Q: The site on this CENP-V/GFA domain-containing protein mixes greasy side chains with charged ones and backbone polar groups. How does a binder cover the former without stranding the latter away from water?

The target is: MAMQPYKGSCHCGAIQFSFEAEPFIHGIRCNCSFCAKRGTMMHLVPGAKFDIKAQEGSLGQYQWGAKTAKHYFCRNCGVTTFSEASKWPGQYIVNLGCVDGVDTFALETKVFDGKNLL

The starting minibinder is: GNHYNEPLSPAELERAMAEIQELFAQRKYDEVVDRLRALIERLERGNPGAEDEIRDLRIFLAFVKIMRGFAQQ

Modelled complex:
């Protein structure tokens, strides 16, 4: 399958982002304490063409534990948008619910065992 | 000497990561898994104090296994 462009946003539109990826055939849910509370379906995407456009002051950031990722959310509408993996390998983890054209109810769910890894 | 026990320098680690990144960009997930396992074992043997690097590599390894498919779990 070939790479294609994707666009995404939070609910209110204050945070918009774009990237290139192959079409998604599954989504990932993490069972760590943080992701258990936010309930997102996510996927790792290449960072090379990941672009973020956010209104001033709208991009909230959270880190916890060993700070393996920076988690971003919209300060206006509260929606989790994406996370940036720390130093390796310059990857982003997107909330697929924010990505245009992705039907998270149609995707097979895979589990990332963050409870034991994070 | 016994290079399996020698510490990886920062430059050597950076180069190993660049090679793994290239394989990942090519979607060669089985090779990425093998290289990440070998790199983690090497750091465990030779680099005391590399706990943060090893943790980050284990997280990446887990994600690559997901992208490869869970039929092989």
């Amino acid at each position: 399958m070939a790479m294609q462009p994707y666009k995404g946003s939070c609910h209110c539109g204050a945070i918009q982002f774009s990237f290139e990826a192959e079409p998604f055939i599954h989504g990932i849910r993490c069972n760590c304490s943080f992701c258990a509370k936010r309930g997102t379906m996510m996927h790792l995407v290449p960072g090379a063409k990941f672009d973020i456009k956010a209104q001033e002051g709208s991009l909230g950031q959270y880190q916890w534990g060993a700070k393996t990722a920076k988690h971003y959310f919209c300060r206006n509408c509260g929606v989790t948008t994406f996370s940036e993996a720390s130093k390796w390998p310059g990857q982003y983890i997107v909330n697929l619910g924010c990505v245009d054209g992705v039907d998270t109810f149609a995707l097979e769910t895979k589990v990332f065992d963050g409870k034991n890894l994070l | 000497g016994n290079h399996y026990n020698e510490p990886l320098s920062p430059a050597e680690l950076e180069r190993a990561m660049a090679e793994i990144q290239e394989l990942f960009a090519q979607r060669k997930y089985d090779e990425v898994v093998d290289r990440l396992r070998a790199l983690i074992e090497r750091l465990e043997r030779g680099n005391p104090g590399a706990e943060d690097e090893i943790r980050d590599l284990r997280i990446f390894l887990a994600f690559v296994k997901i992208m490869r498919g869970f039929a092989q779990q």

A: Every judgment of binding here comes from computed structures and outcomes, not measurements. Each step edits the best binder so far, the template.

Q: Take Q21N, E51D and F63M. Binder Gln21 hydrogen-bonds to target Pro89's backbone, Glu51 has no steady partner, and Phe63 lies against target Ile28, Leu44, Ile93 and Phe112. Would the edited binder hold more firmly?

A: No, about as firmly, by prediction, so the template stays. Asn21 bonds to target Gln91, and Met63 keeps Leu44 and Phe112, perhaps the contacts that matter most.

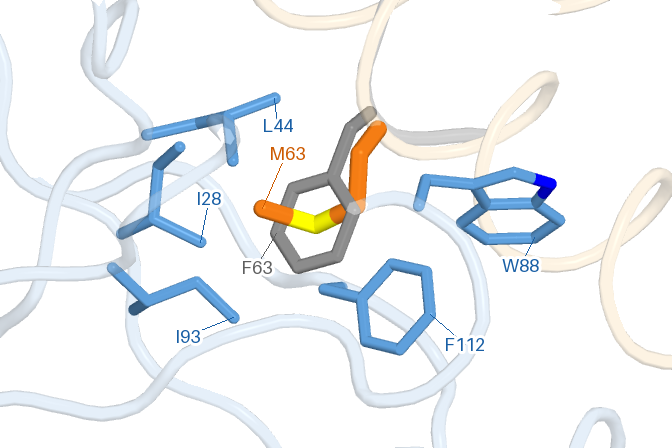
F63M beside target Ile28, Leu44 and Phe112, with the old side chain gray, the new orange and target residues blue. Each close-up shows one of several predicted models, with close polar atoms joined by dashes; the text goes by what most predictions agree on, which may be fewer bonds.

Q: Would R55Q, D56T and F63E be a step backward? Besides Phe63's greasy contacts, Arg55 touches target Ala66, and Asp56 grazes target Thr68 and Trp88.

A: Yes, predicted binding worsens, and no reliable pose emerges. Burying a carboxylate at binder position 63 is a likely cause.

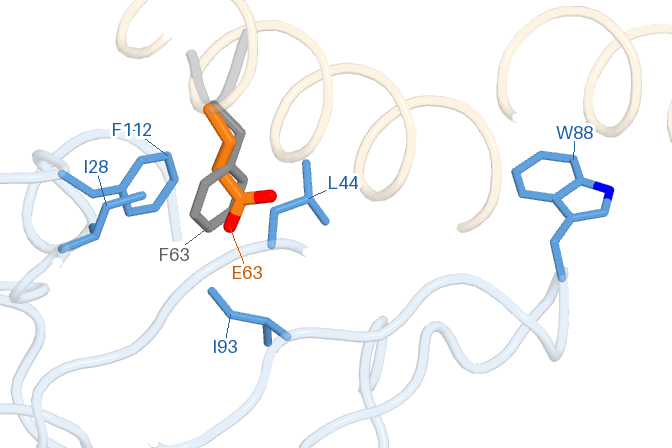
F63E among target Ile28, Leu44 and Phe112.

Q: Do R27Y, R55F and F70W strengthen the hold? Arg27 forms a salt bridge with target Glu22, Arg55 meets target Ala66, and Phe70 grazes target Lys110.

A: No, modelled binding stays roughly level, and the edits are dropped. Tyr27 bonds to Glu22's backbone, Phe55 adds target Thr68 and Leu118, and Trp70 spreads over target His26, Gly27, Ile28, His43 and Lys110. Broader contact brings no evident gain.

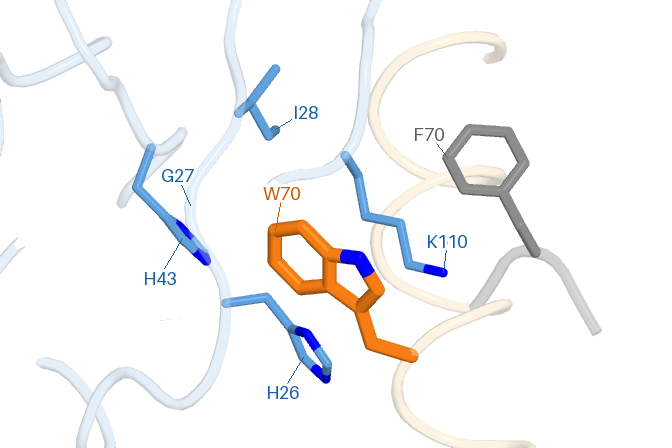
F70W near target His26, His43 and Lys110, with the old binder laid onto the new pose.

Q: Does the R27E, I59F, F60Y variant bind less or more avidly? Arg27 pairs with target Glu22, Ile59 touches target Thr68, Phe112 and Leu118, and Phe60 meets target Trp88.

A: Far less avidly, the prediction says, with no trustworthy pose. Repulsion from Glu22 or crowding by the larger side chains could be responsible.

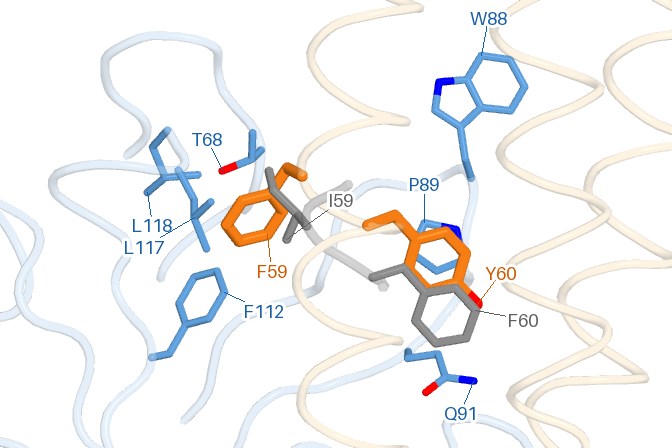
I59F and F60Y with target Trp88, Phe112 and Leu118.

Q: With F24M and F60I, would it hold more firmly? Phe24 brushes target Leu44 and Gln91, while Phe60 rests on target Trp88.

A: No, the computed hold is similar, and the template stands. Binder Met24, Ile60 and Val64 all meet Trp88 as Met17 leaves it, so other greasy groups can apparently cover that ring.

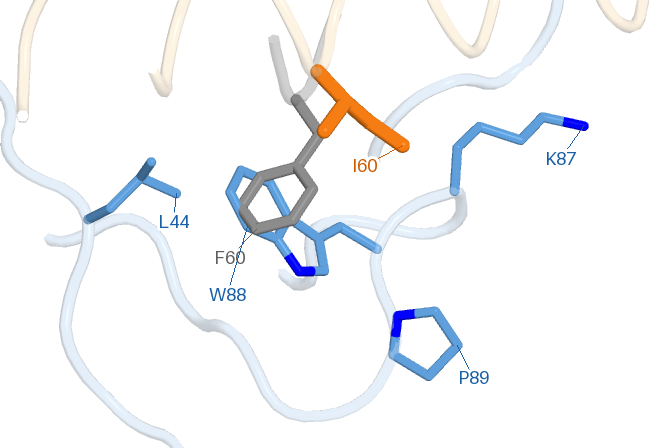
F60I beside target Leu44 and Trp88.

Q: Would I59N, A62I and F70Y set the binder back? Ile59 and Ala62 both touch target Phe112, and Phe70 skims target Lys110.

A: Yes, predicted binding worsens greatly, leaving no dependable pose. Asparagine may be too polar beside Phe112, or isoleucine too bulky, but no edit is isolated.

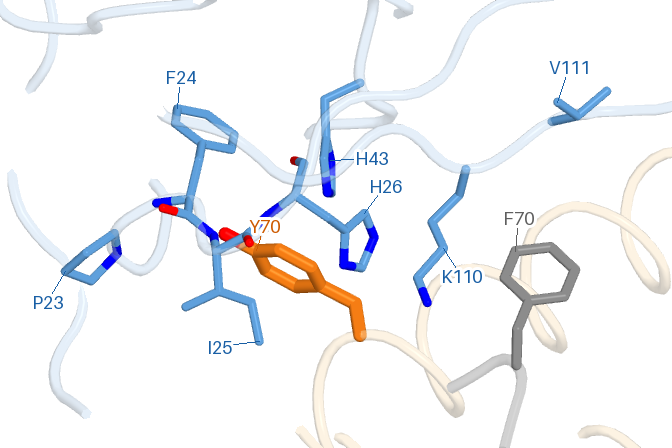
F70Y near target His26 and Lys110, with the variant laid onto the earlier design's pose.

Q: Do A25F, A62S and M67Y strengthen binding? Ala25 has no steady partner, Ala62 touches target Phe112, and Met67 lies on target His43 and Leu44.

A: Yes, in the model, and this becomes the template. Phe25 reaches target Val45, Pro46 and Gln91, and Ser62 keeps Phe112. Tyr67 adds target His26 and Ile28 and hydrogen-bonds to Leu44's backbone. Either new ring might help by covering more surface.

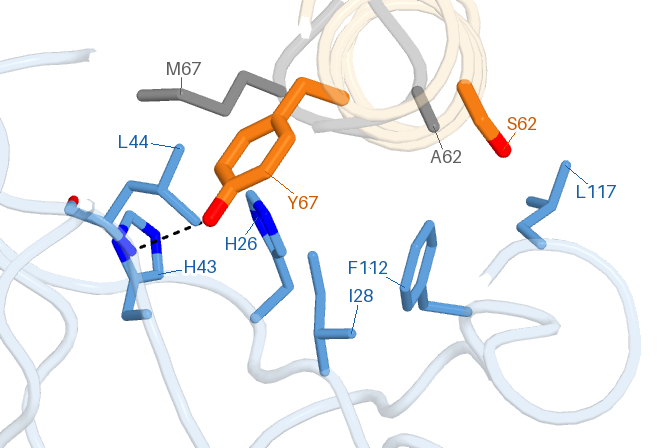
M67Y and A62S with target His26, His43, Leu44 and Phe112.

Q: Is binding less or more avid with F25Y and F70Y? Phe25 has those new contacts, and Phe70 now rests on target His26, Glu108 and Lys110.

A: Less avid, as computed. Tyr25 keeps only target Pro46, and Tyr70 trades Glu108 for target Ile25. The hydroxyls may shed water without gaining a hydrogen bond in return.

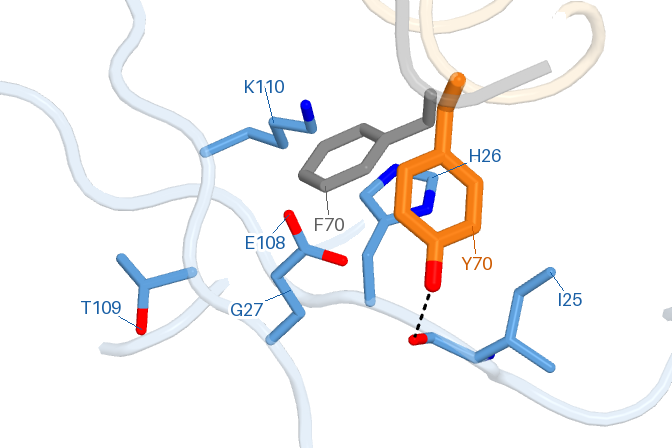
F70Y among target Ile25, His26, Glu108 and Lys110.

Q: Binder Glu53 and Gly69 make no lasting contact. Would E53D and G69E give a firmer hold?

A: Yes, a firmer one is predicted, and both carry forward. Asp53 forms a salt bridge with target Lys87, and Glu69 with target Lys110. Charge pairing probably helps, though each edit's share is unknown.

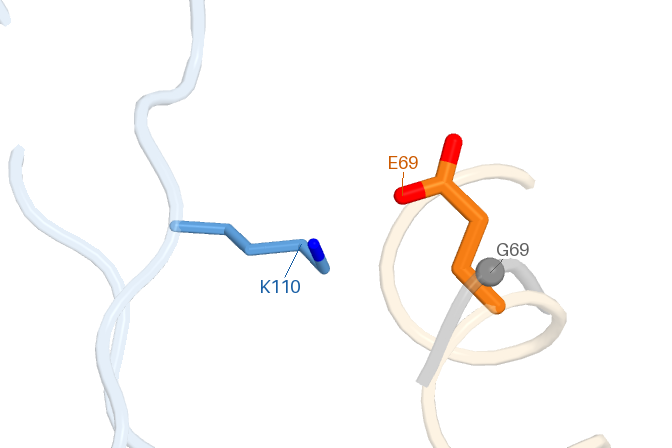
G69E beside target Lys110.

Q: Would L57N and F60I be a step backward? Both old residues touch target Trp88, and Phe60 also meets target Leu44 and Gln91.

A: Yes, modelled binding falls sharply. Asn57 has no steady contact, and Ile60 keeps only Trp88. F60I was tolerated alongside F24M on an earlier template, so suspicion leans toward losing greasy Leu57.

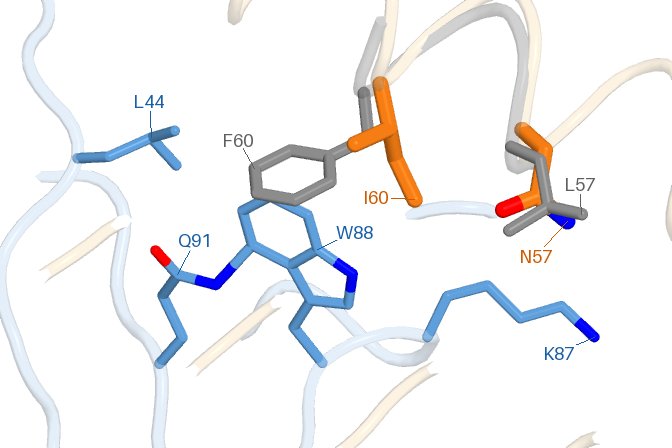
F60I and L57N with target Leu44, Trp88 and Gln91.

Q: Do A18G and Q21S strengthen the hold? Ala18 lacks a partner; Gln21 touches target Trp88 and bonds to target Pro89 and Gln91.

A: No, expected binding hardly moves, and neither is kept. Ser21 retains the Gln91 bond, while binder Ile20 and Leu36 reach Trp88, possibly compensating.

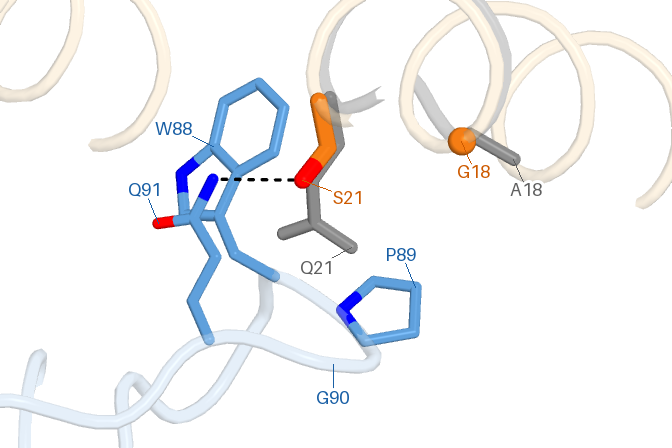
Q21S and A18G with target Trp88, Pro89 and Gln91.

Q: Does the D56Q, F70D variant bind less or more avidly? Asp56 touches target Lys87, and Phe70 covers target His26, Glu108 and Lys110.

A: Less avidly, by prediction, although Gln56 bonds to target Thr68's backbone and Asp70 to His26. Those bonds may not repay losing the ring and the charge near Lys87.

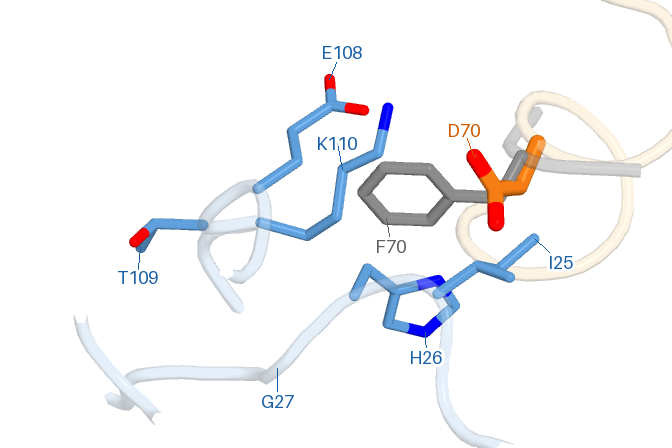
F70D near target His26, Glu108 and Lys110.

Q: Would F25V, L36F and F63Y make the hold firmer? Phe25 covers target Val45 and Pro46, Leu36 grazes target Trp88, and Phe63 meets target Ile28, Met42, Leu44 and Phe112.

A: No, it is computed to be far less firm. Val25 keeps only Pro46, Phe36 meets Trp88 as binder Leu57 loses it, and Tyr63 loses Met42. A hydroxyl in greasy surroundings is one of several plausible costs.

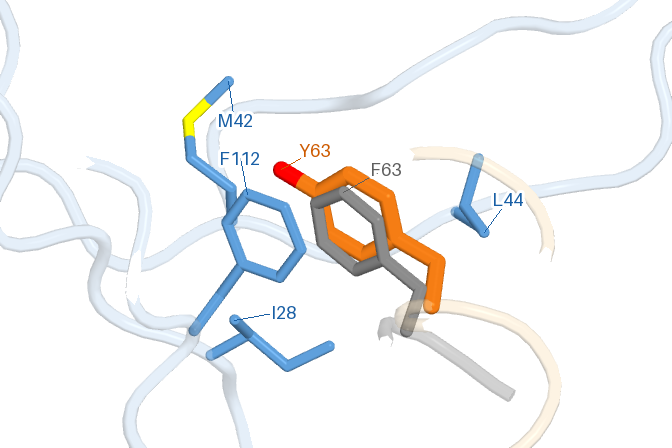
F63Y among target Ile28, Met42, Leu44 and Phe112.

Q: Would H3P and F63I set it back? Binder His3 has no steady contact, and Phe63 occupies that same greasy patch.

A: No, this is a predicted step forward and the new template. Pro3 has no partner, and Ile63 touches just target Leu44 and Phe112. The contacts don't explain the gain; a smaller side chain might let the helix settle better.

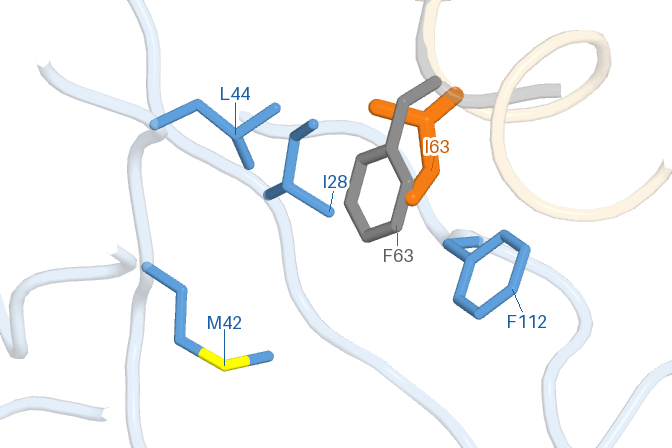
F63I with target Ile28, Met42, Leu44 and Phe112.

Q: Do N2P, A18G and I63Y strengthen binding? Of the old residues, only Ile63 steadily touches the target, at Leu44 and Phe112.

A: No, modelled binding gets much weaker. Tyr63 adds target Ile28 and Met42, while binder Gln21 loses its bond to target Gln91. Hydroxyl burial is again suspect, though Gly18 could also loosen the binder's first helix.

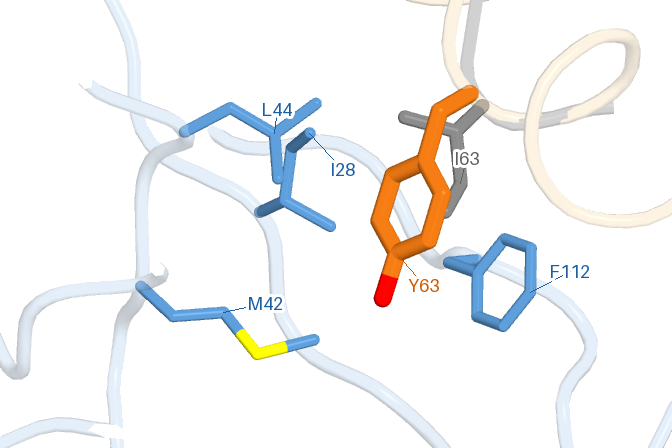
I63Y among target Ile28, Met42, Leu44 and Phe112.

Q: Is binding less or more avid with Q21S and F70I? Gln21 engages target Trp88, Pro89 and Gln91; Phe70 covers target His26, Glu108, Thr109 and Lys110.

A: Less avid, in the prediction. Ser21 makes no steady contact, and Ile70 keeps only His26 and Lys110. Since Q21S was tolerated earlier, the missing ring seems the likelier cause.

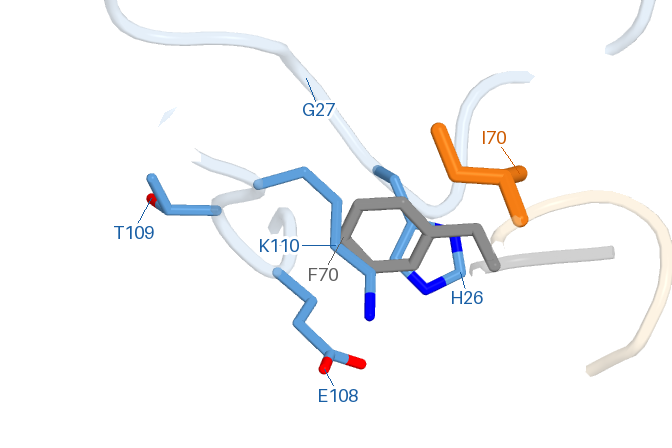
F70I beside target His26, Glu108, Thr109 and Lys110.

Q: Would Y4P, Q26A and F70I hold more firmly? Binder Tyr4 and Gln26 have no steady partners, and Phe70 sits as before.

A: No, less firmly, as modelled. Ile70 again misses target Glu108 and Thr109, and binder Glu69 stops packing against target Lys110. The repeat suggests that a flat ring suits this surface.

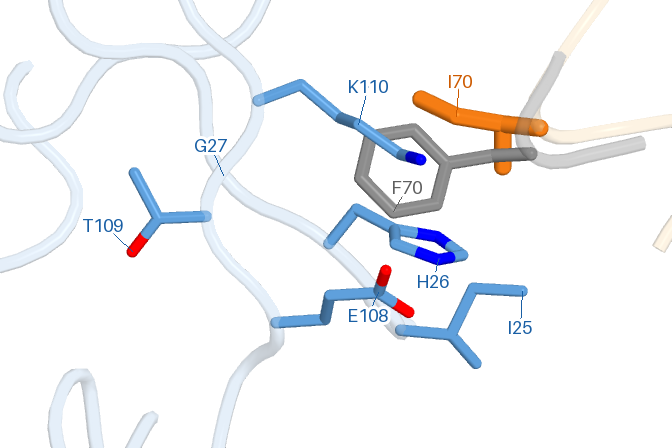
F70I with target Ile25, His26, Glu108 and Lys110.

Q: Would Q21W and Y67Q be a step backward? Gln21 bonds to target Pro89 and Gln91; Tyr67 touches target His26 and Ile28 and bonds to target His43 and Leu44.

A: Yes, a large one by prediction. Trp21 lies on target Trp88 and Gln91 without hydrogen bonds, and Gln67 scarcely reaches His43 and Leu44. Losses at both positions probably contribute.

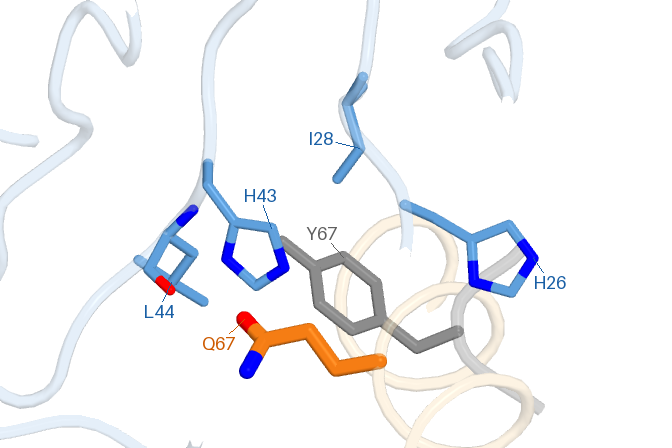
Y67Q near target His26, Ile28, His43 and Leu44.

Q: Which design comes out best?

A: The template carrying H3P, A25F, E53D, A62S, F63I, M67Y and G69E. It is predicted to bind far better than the start, with a confidently modelled interface.

Its sequence is: GNPYNEPLSPAELERAMAEIQELFFQRKYDEVVDRLRALIERLERGNPGAEDDIRDLRIFLSIVKIYREFAQQ

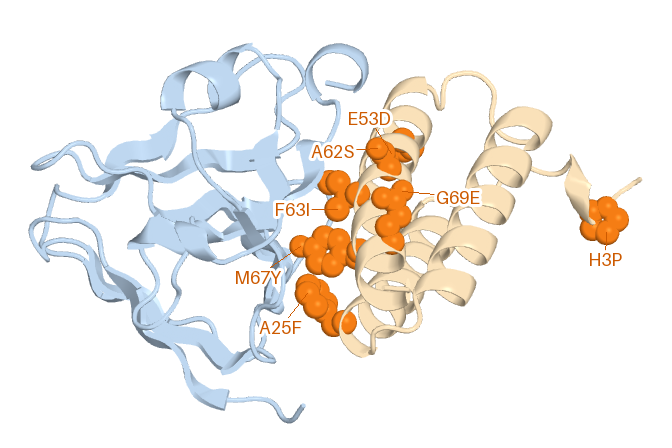
The final complex, with the target pale blue, the binder pale orange and side chains that differ from the start as orange spheres.

Q: What does this target want from a binder?

A: The predictions favor a greasy center: binder Ile59, Ile63 and Ile66 on target Phe112, binder Leu57 and Phe60 on target Trp88, and binder Phe25 along target Leu44 to Pro46. They favor Tyr67, which both packs and hydrogen-bonds, and a ring such as Phe70 between target His26 and Lys110, while binder position 21 tolerates smaller polar residues. Around these, binder Asp53, Glu69 and Arg27 pair with target Lys87, Lys110 and Glu22.

They disfavor charge or tyrosine at binder position 63, isoleucine, aspartate or tyrosine at 70, and asparagine at 57 or 59. Because the edits came in groups, each preference is an inference, best supported where it recurs, at positions 63 and 70.